Q: What is the target?

A: It is a DUF1203 domain-containing protein from an unclassified Sphingomonas. The site spans helices, strands and loops, with a hydrophobic patch flanked by charged residues.

Q: Here is the target sequence: MAFRILGLDPAPFRPLFRLSQNELVACGARRCIVDAMPGYPDRIALRDLAVGETAILINYTHQPADTAYRASHAIFVGETSSHRADMVDAIPEALRRRPISLRAFDGRGEMTDAALSDGAVLQAAIERLFADPAVAYLHAHYAVRGCYAARIERATADLLNDGAD

And here is the starting minibinder: GPTRREVFAFEEAPQNIFFMLKIALLLPLQKALEEAGGFSKAEQKQIRDKFMVAYDEVERKLNKKLMEEFRAQ

This is the structural model for those sequences.
């Protein structure tokens, strides 16, 4: 079975990149200068930002469902990240470097299963969780601090083969 | 079945709308507090925090409503 790993859409974050530090604070955010590599995994491009790059730290509701699993966490988004990660059957480097907690959700946003895996071998855990047809999507979290990292979906025929139709 | 773009955009669009609306409401709120005067920085933060709590409650209900309408189609 094939899978797709997605970063966040940059569009809703672009207005933040123009704000002053005072305006960012009003939104519960702040601008940071990256001072370590790795250490600032960007949720748009799913890469570790380089030393000297600028990131926005903001609380983001990554699971908005009206269930007990409704959740938010602090995330970094890179100011220069213009294109979201969209990788089929491949693990972004930021995830490959880290232990990952996978959370499996049904279409109502209820958690049905979970797995802990090293990011370098994440594919096996993804495939195992998707073997259950009740699972609609997965969320990857960086296991050490628990922060939301990425969304994972089953890849469809349209994603895998542009000539299928 | 729906294309990947249609499915992906629908699931993500409410989340993006709610995030952008939150920002669009917080900025003028902060500006109004500054222009009115008489509010310390701590009082301004307290007001923004109360707004954020109320907004999360509204967002939760709106998301539930939208998901119910999506499933009904």
């Amino acid at each position: 079975m094939a899978f797709r790993i997605l970063g966040l859409d940059p569009a809703p974050f672009r207005p933040l990149f123009r704000l002053s530090q005072n305006e960012l604070v009003a939104c519960g955010a702040r601008r940071c200068i990256v001072d370590a590599m790795p250490g600032y995994p960007d949720r748009i491009a799913l890469r570790d930002l380089a030393v000297g790059e600028t990131a926005i730290l903001i609380n983001y509701t990554h699971q908005p469902a009206d269930t007990a699993y409704r959740a938010s966490h602090a995330i970094f988004v890179g100011e220069t990240s213009s294109h979201r990660a969209d990788m089929v059957d491949a693990i972004p480097e930021a995830l490959r470097r880290r232990p990952i907690s996978l959370r499996a959700f049904d279409g109502r946003g209820e958690m049905t299963d979970a797995a802990l895996s090293d990011g370098a071998v994440l594919q096996a855990a993804i495939e195992r969780l998707f073997a259950d047809p009740a699972v609609a999507y997965l969320h990857a979290h960086y296991a050490v601090r628990g922060c939301y990292a990425a969304r994972i979906e089953r890849a469809t025929a349209d994603l895998l083969n542009d000539g299928a139709d | 079945g729906p294309t990947r773009r249609e499915v992906f955009a629908f699931e993500e669009a409410p989340q993006n709308i709610f995030f952008m609306l939150k920002i669009a409401l917080l900025l003028p709120l902060q500006k109004a507090l500054e222009e009115a005067g008489g509010f310390s920085k701590a009082e301004q933060k307290q007001i923004r925090d109360k707004f954020m709590v109320a907004y999360d409650e509204v967002e939760r209900k709106l998301n539930k409503k939208l998901m119910e309408e999506f499933r009904a189609q």

How do they meet?

A: The binder's first helix lies across target P12, L16 and Y60, while its second reaches the loop carrying target D66 and R70. All structures and outcomes here are computed, not measured. Each step edits the reference, meaning the best binder so far.

Q: What comes of Q to F at position 15 with L to D at position 27?

A: The variant scores far below the reference, with no reliable pose. Binder Q15 normally hydrogen-bonds to target Y60 and the T61 backbone, while binder L27 rests against target L19, E23 and C27. Either a bulky ring at the polar contact or a charge on the largely greasy one could be responsible.

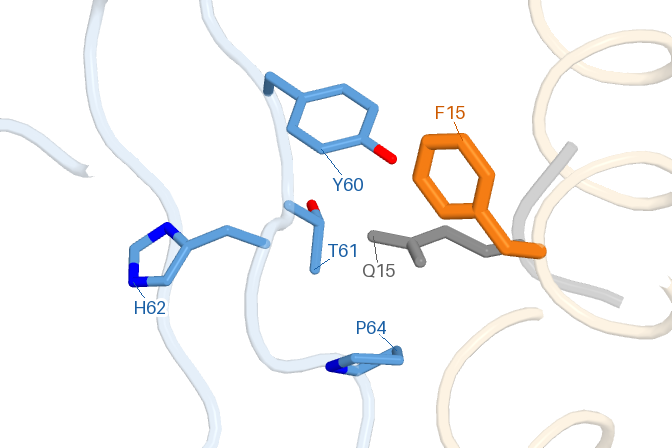
Q to F at position 15, overlaid on the earlier pose near target Y60 and T61, with old side chain gray, new orange and target blue. Each close-up shows one of several predicted models, with close polar atoms joined by dashes; only those that persist from model to model count as bonds in the text.

Q: And F to M at position 19 with N to S at position 63?

A: That underperforms in silico. Binder F19 covers target P12, F13, L16, I58 and Y60, whereas methionine misses L16 and I58. The shorter serine also pulls back from target P64, so both edits may loosen the packing.

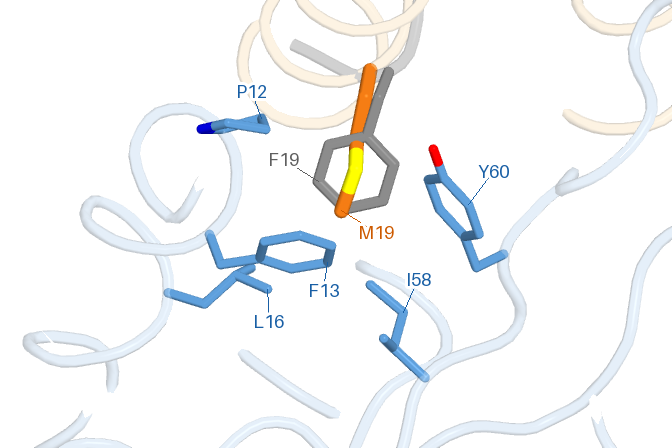
F to M at position 19, among target P12, F13, L16, I58 and Y60.

Q: What about R to A at position 60 and K to V at position 64?

A: The score is about level, and the reference stays. Both second-helix positions still touch target D66, and binder K61 replaces R60's salt bridge to it, perhaps compensating. Binder Q15's hydrogen bonds and binder D56's bridge to target R70 disappear, suggesting they are not indispensable.

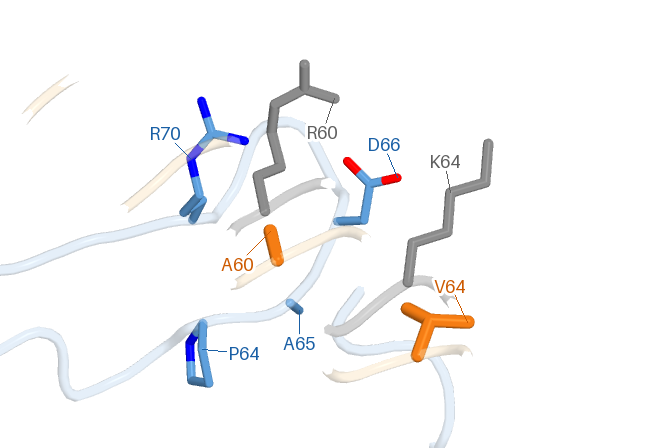
R to A at position 60 and K to V at position 64, near target D66 and R70.

Q: Suppose we take K to H at position 22 and R to E at position 60?

A: Binding is far less likely, by the model, and the pose is uncertain. Binder K22 has no lasting target contact, but R60 pairs with target D66. Since alanine is tolerated there, repulsion between acids is a plausible cause, though the histidine may contribute.

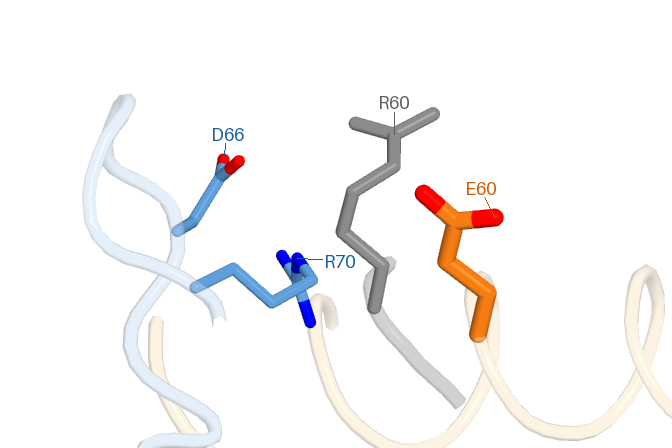
R to E at position 60, beside target D66 and R70.

Q: How about F to L at position 19 with Q to E at position 30?

A: Predicted affinity is much lower, and no dependable pose emerges. Leucine may fill the target's hydrophobic patch less well than the ring, as with methionine. Glutamate also adds charge where binder Q30 meets target A26, so the blame cannot be separated.

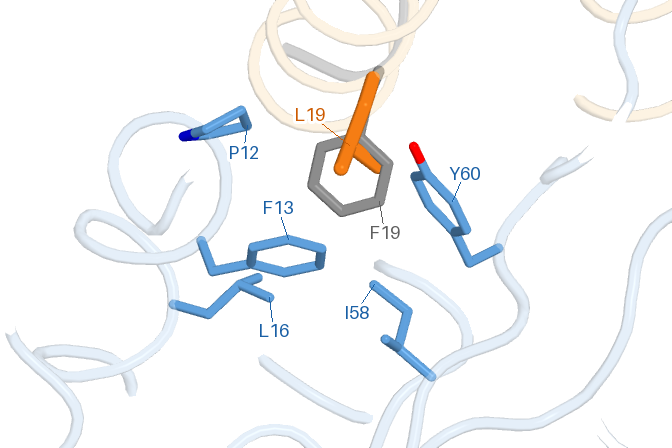
F to L at position 19, with target P12, F13 and Y60.

Q: What follows from F to Y at position 8 and R to Q at position 48?

A: The pair is inferior by the score. The binder's ring moves from target L6 to E153, while glutamine keeps arginine's contact with target A26. Binder N63 also leaves target P64, but these shifts offer no clear explanation.

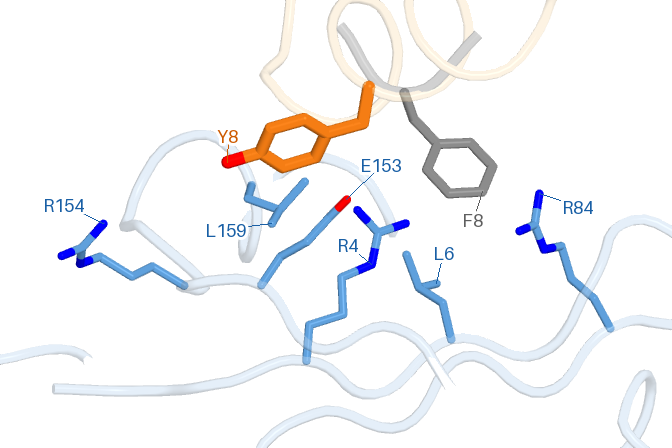
F to Y at position 8, near target L6 and E153.

Q: And R to Q at position 4 with F to N at position 8?

A: This outperforms the reference in silico and replaces it. Binder N8 trades the ring's contact with target L6 for hydrogen bonds to R151 and E153 on a target strand. Binder Q4 grazes target A136, where arginine lay against target L159 and near the like-charged target R4. Better polar pairing and less repulsion may both help.

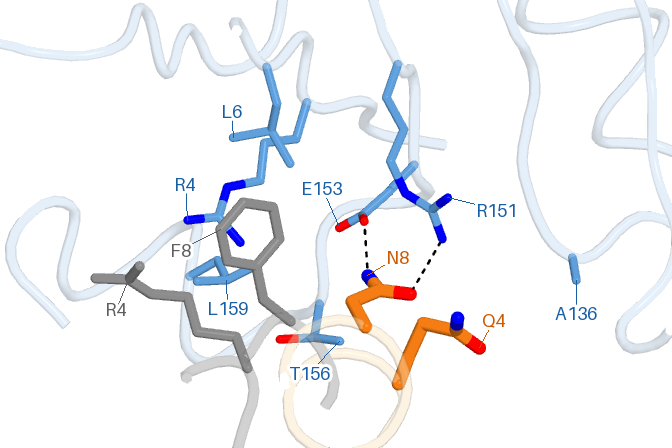
R to Q at position 4 and F to N at position 8, with target R4, R151 and E153.

Q: What does Q to F at position 15 do alongside R to L at position 48?

A: It scores far below the new reference, with no trustworthy pose. Neither new side chain can make the hydrogen bonds that binder Q15 and R48 offer the target backbone at T61 and A26. Both variants carrying F15 fare badly, which casts suspicion on the ring without isolating it.

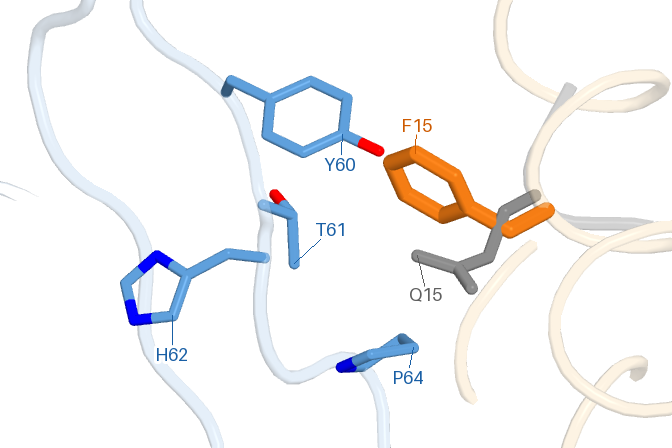
Q to F at position 15, beside target T61, H62 and P64.

Q: How do R to W at position 5 and E to K at position 59 fare?

A: Predicted affinity is lower. Tryptophan gives up a salt bridge to target D165 and only brushes target R4 and L159. Binder position 59 turns from skimming target R70 to hydrogen-bonding with target T61, while binder D56 loses its bridge to R70. The losses may outweigh that new bond.

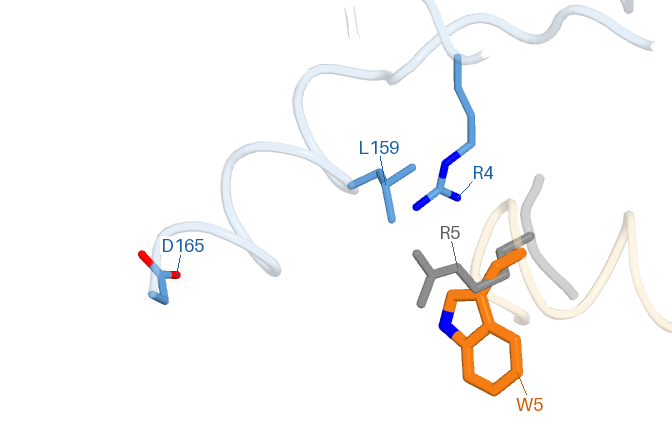
R to W at position 5, near target R4, L159 and D165.

Q: What about E to G at position 11 with N to M at position 16?

A: This step underperforms in silico. Glycine removes the salt bridge to target R151 and may weaken the first helix. Methionine touches target D9 and P12 but lacks asparagine's hydrogen bond to D9.

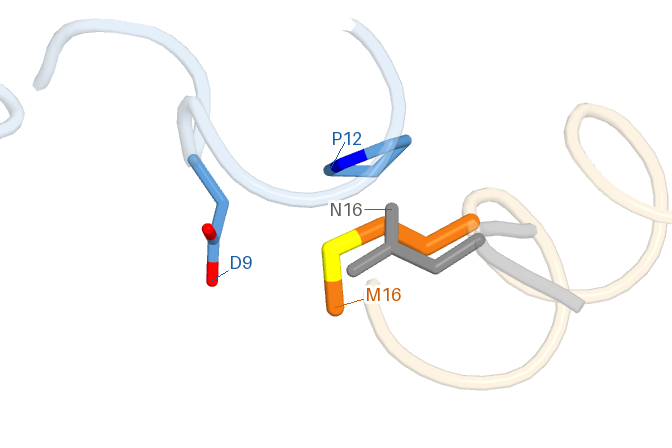
N to M at position 16, against target D9 and P12.

Q: And E to K at position 59 with R to N at position 71?

A: That is far inferior by the score. Binder R71 hydrogen-bonds to the target G107 backbone, which asparagine seems too short to reach. Binder K59 again bonds to target T61 while the bridge from binder D56 to target R70 vanishes, so either edit could matter.

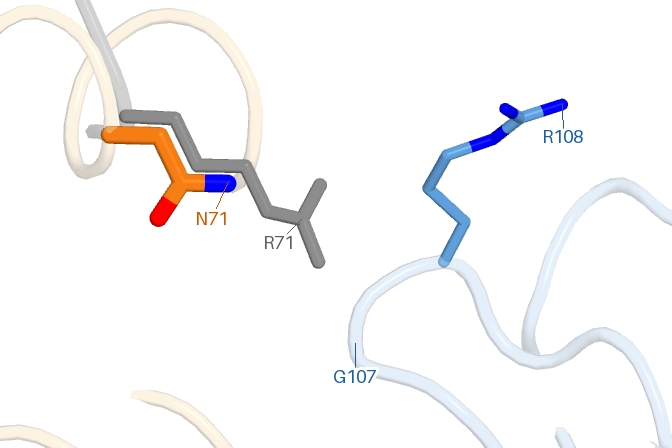
R to N at position 71, near target G107 and R108.

Q: What happens with E to R at position 12 and N to T at position 16?

A: The model finds binding much less likely. Binder E12 pairs with target R84; arginine instead bridges to target E153 but sits near the target's positive R84 and R151. Threonine keeps contact with target P12 but drops the D9 hydrogen bond. Repulsion and the missing bond probably both cost something.

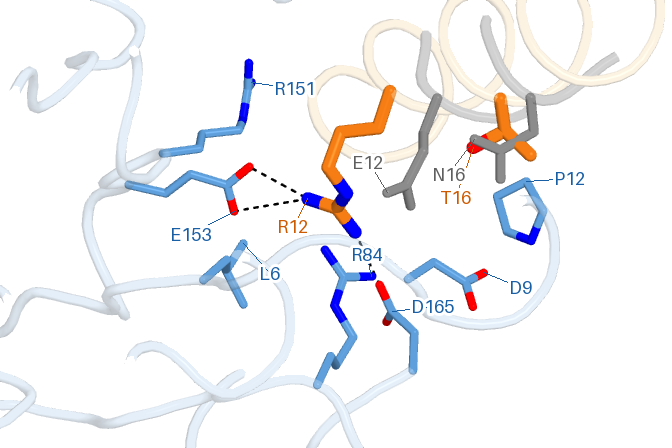
E to R at position 12 and N to T at position 16, with target D9, R84, R151 and E153.

Q: Suppose the edits are R to E at position 5 and E to D at position 57?

A: The variant scores above the reference and takes its place. Binder E5 settles against target T156, leaving behind arginine's contact with target L159 and its bridge to D165. Binder position 57 stays off the interface. The contacts do not readily explain the gain.

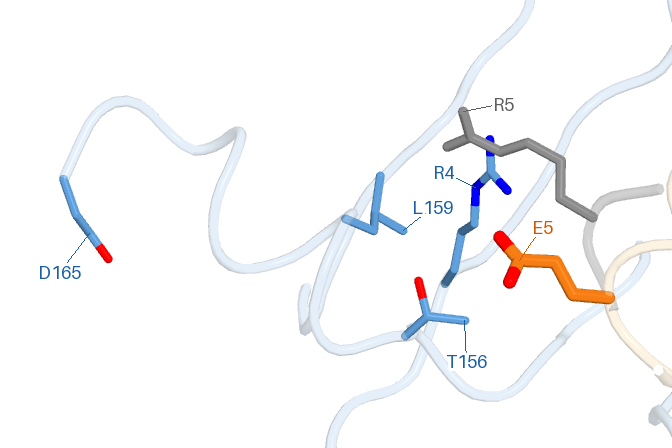
R to E at position 5, near target T156, L159 and D165.

Q: What of E to Y at position 11 with N to W at position 16?

A: Predicted affinity is far lower. Tyrosine only skims target P64, Y137 and R151, and tryptophan lies on target D9, A11 and P12. Aromatic bulk apparently cannot replace the salt bridge to R151 and the hydrogen bond to D9.

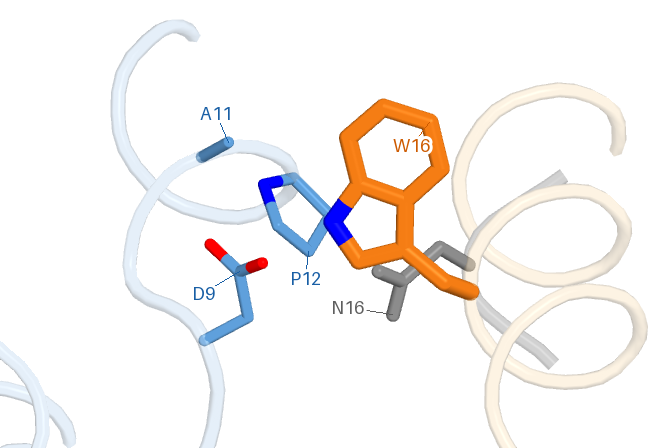
N to W at position 16, beside target D9, A11 and P12.

Q: And Q to L at position 4 with Y to F at position 55?

A: They underperform in silico. Leucine touches target A136 just as glutamine does, and neither ring at binder position 55 steadily engages the target. The interface leaves this drop unexplained.

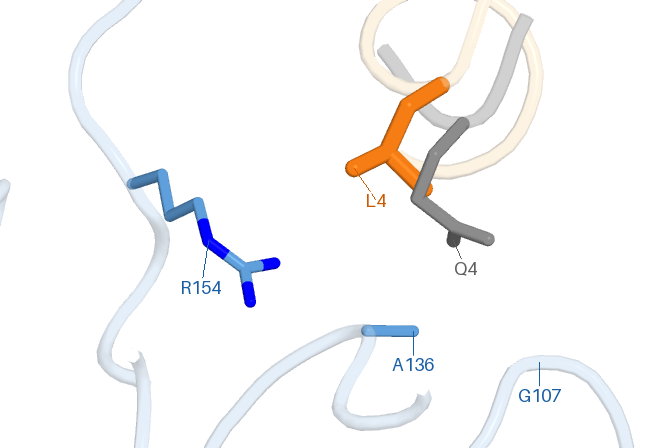
Q to L at position 4, near target G107, A136 and R154.

Q: How does P to L at position 14 do with M to K at position 52?

A: It is superior by the score and becomes the reference. Neither old residue has a lasting target contact, and of the new ones only lysine brushes target A26, C27 and G28. Binder E11 now touches target P64, and binder N63 hydrogen-bonds to that residue's backbone. Removing proline may steady the first helix, though its effect is not isolated.

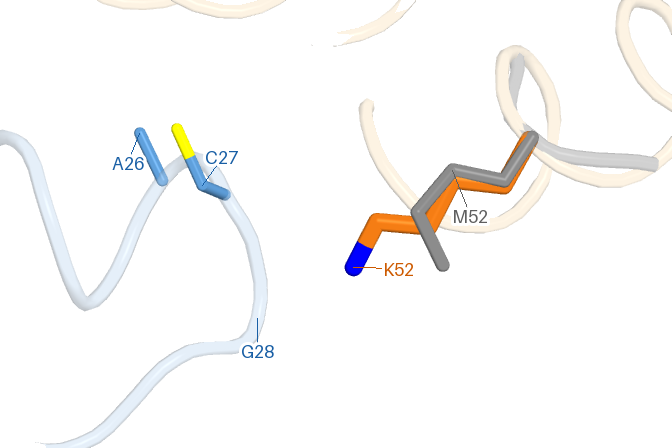
M to K at position 52, near target A26, C27 and G28.

Q: What about E to Q at position 5 and E to L at position 34?

A: That scores far below the reference. Glutamine stays against target T156 without glutamate's hydrogen bond, and leucine loses a faint contact with target N22. Binder L27 also leaves target L19 and E23, and binder Q30 leaves target A26, suggesting that this end of the helix sits less snugly.

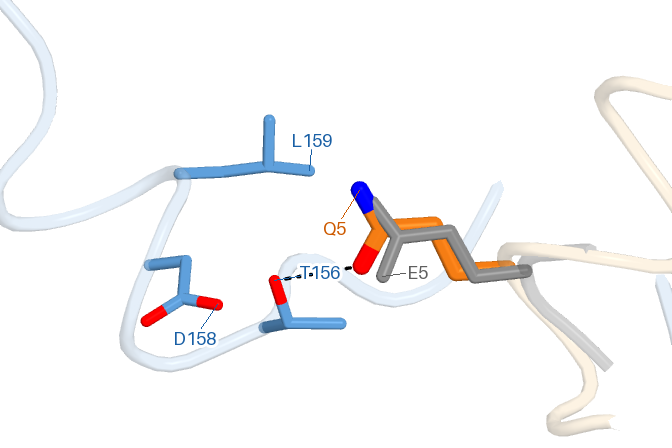
E to Q at position 5, with target T156, D158 and L159.

Q: Which design is best overall?

A: The latest reference, which scores far above the start and has a confidently predicted interface. It carries binder Q4, E5, N8, L14, K52 and D57.

Its sequence is: GPTQEEVNAFEEALQNIFFMLKIALLLPLQKALEEAGGFSKAEQKQIRDKFKVAYDDVERKLNKKLMEEFRAQ

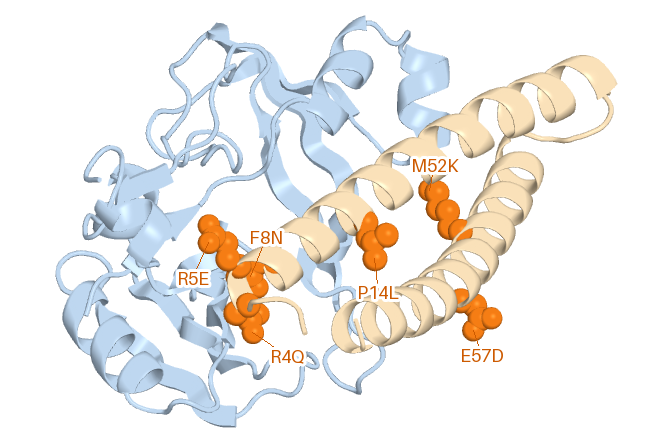
The whole final complex, with target pale blue, binder pale orange and side chains that differ from the start as orange spheres.

Q: So what does this target want from a binder?

A: The predictions favor a hydrophobic face on the first helix, with binder F19 on the patch around target F13 and Y60, backed by binder M20, I23 and L27. Beside it they favor matched polar partners: binder N8 for target R151 and E153, binder E11 and E12 for target R151 and R84, binder N16 for target D9, binder E5 for target T156, and binder Q15 for the target backbone. On the second helix, binder R60 and K64 pair with target D66, and binder D56 and E59 with target R70, although this network tolerates some loss. Binder R71 supplies the length to reach target G107.

Because the edits come in pairs, individual preferences remain inferences. The predictions lean against proline at binder position 14, rings at 8 or 15, smaller side chains at 19 or 71, reversed charges at 12 or 60, and trading the polar contacts at 11 and 16 for bulk.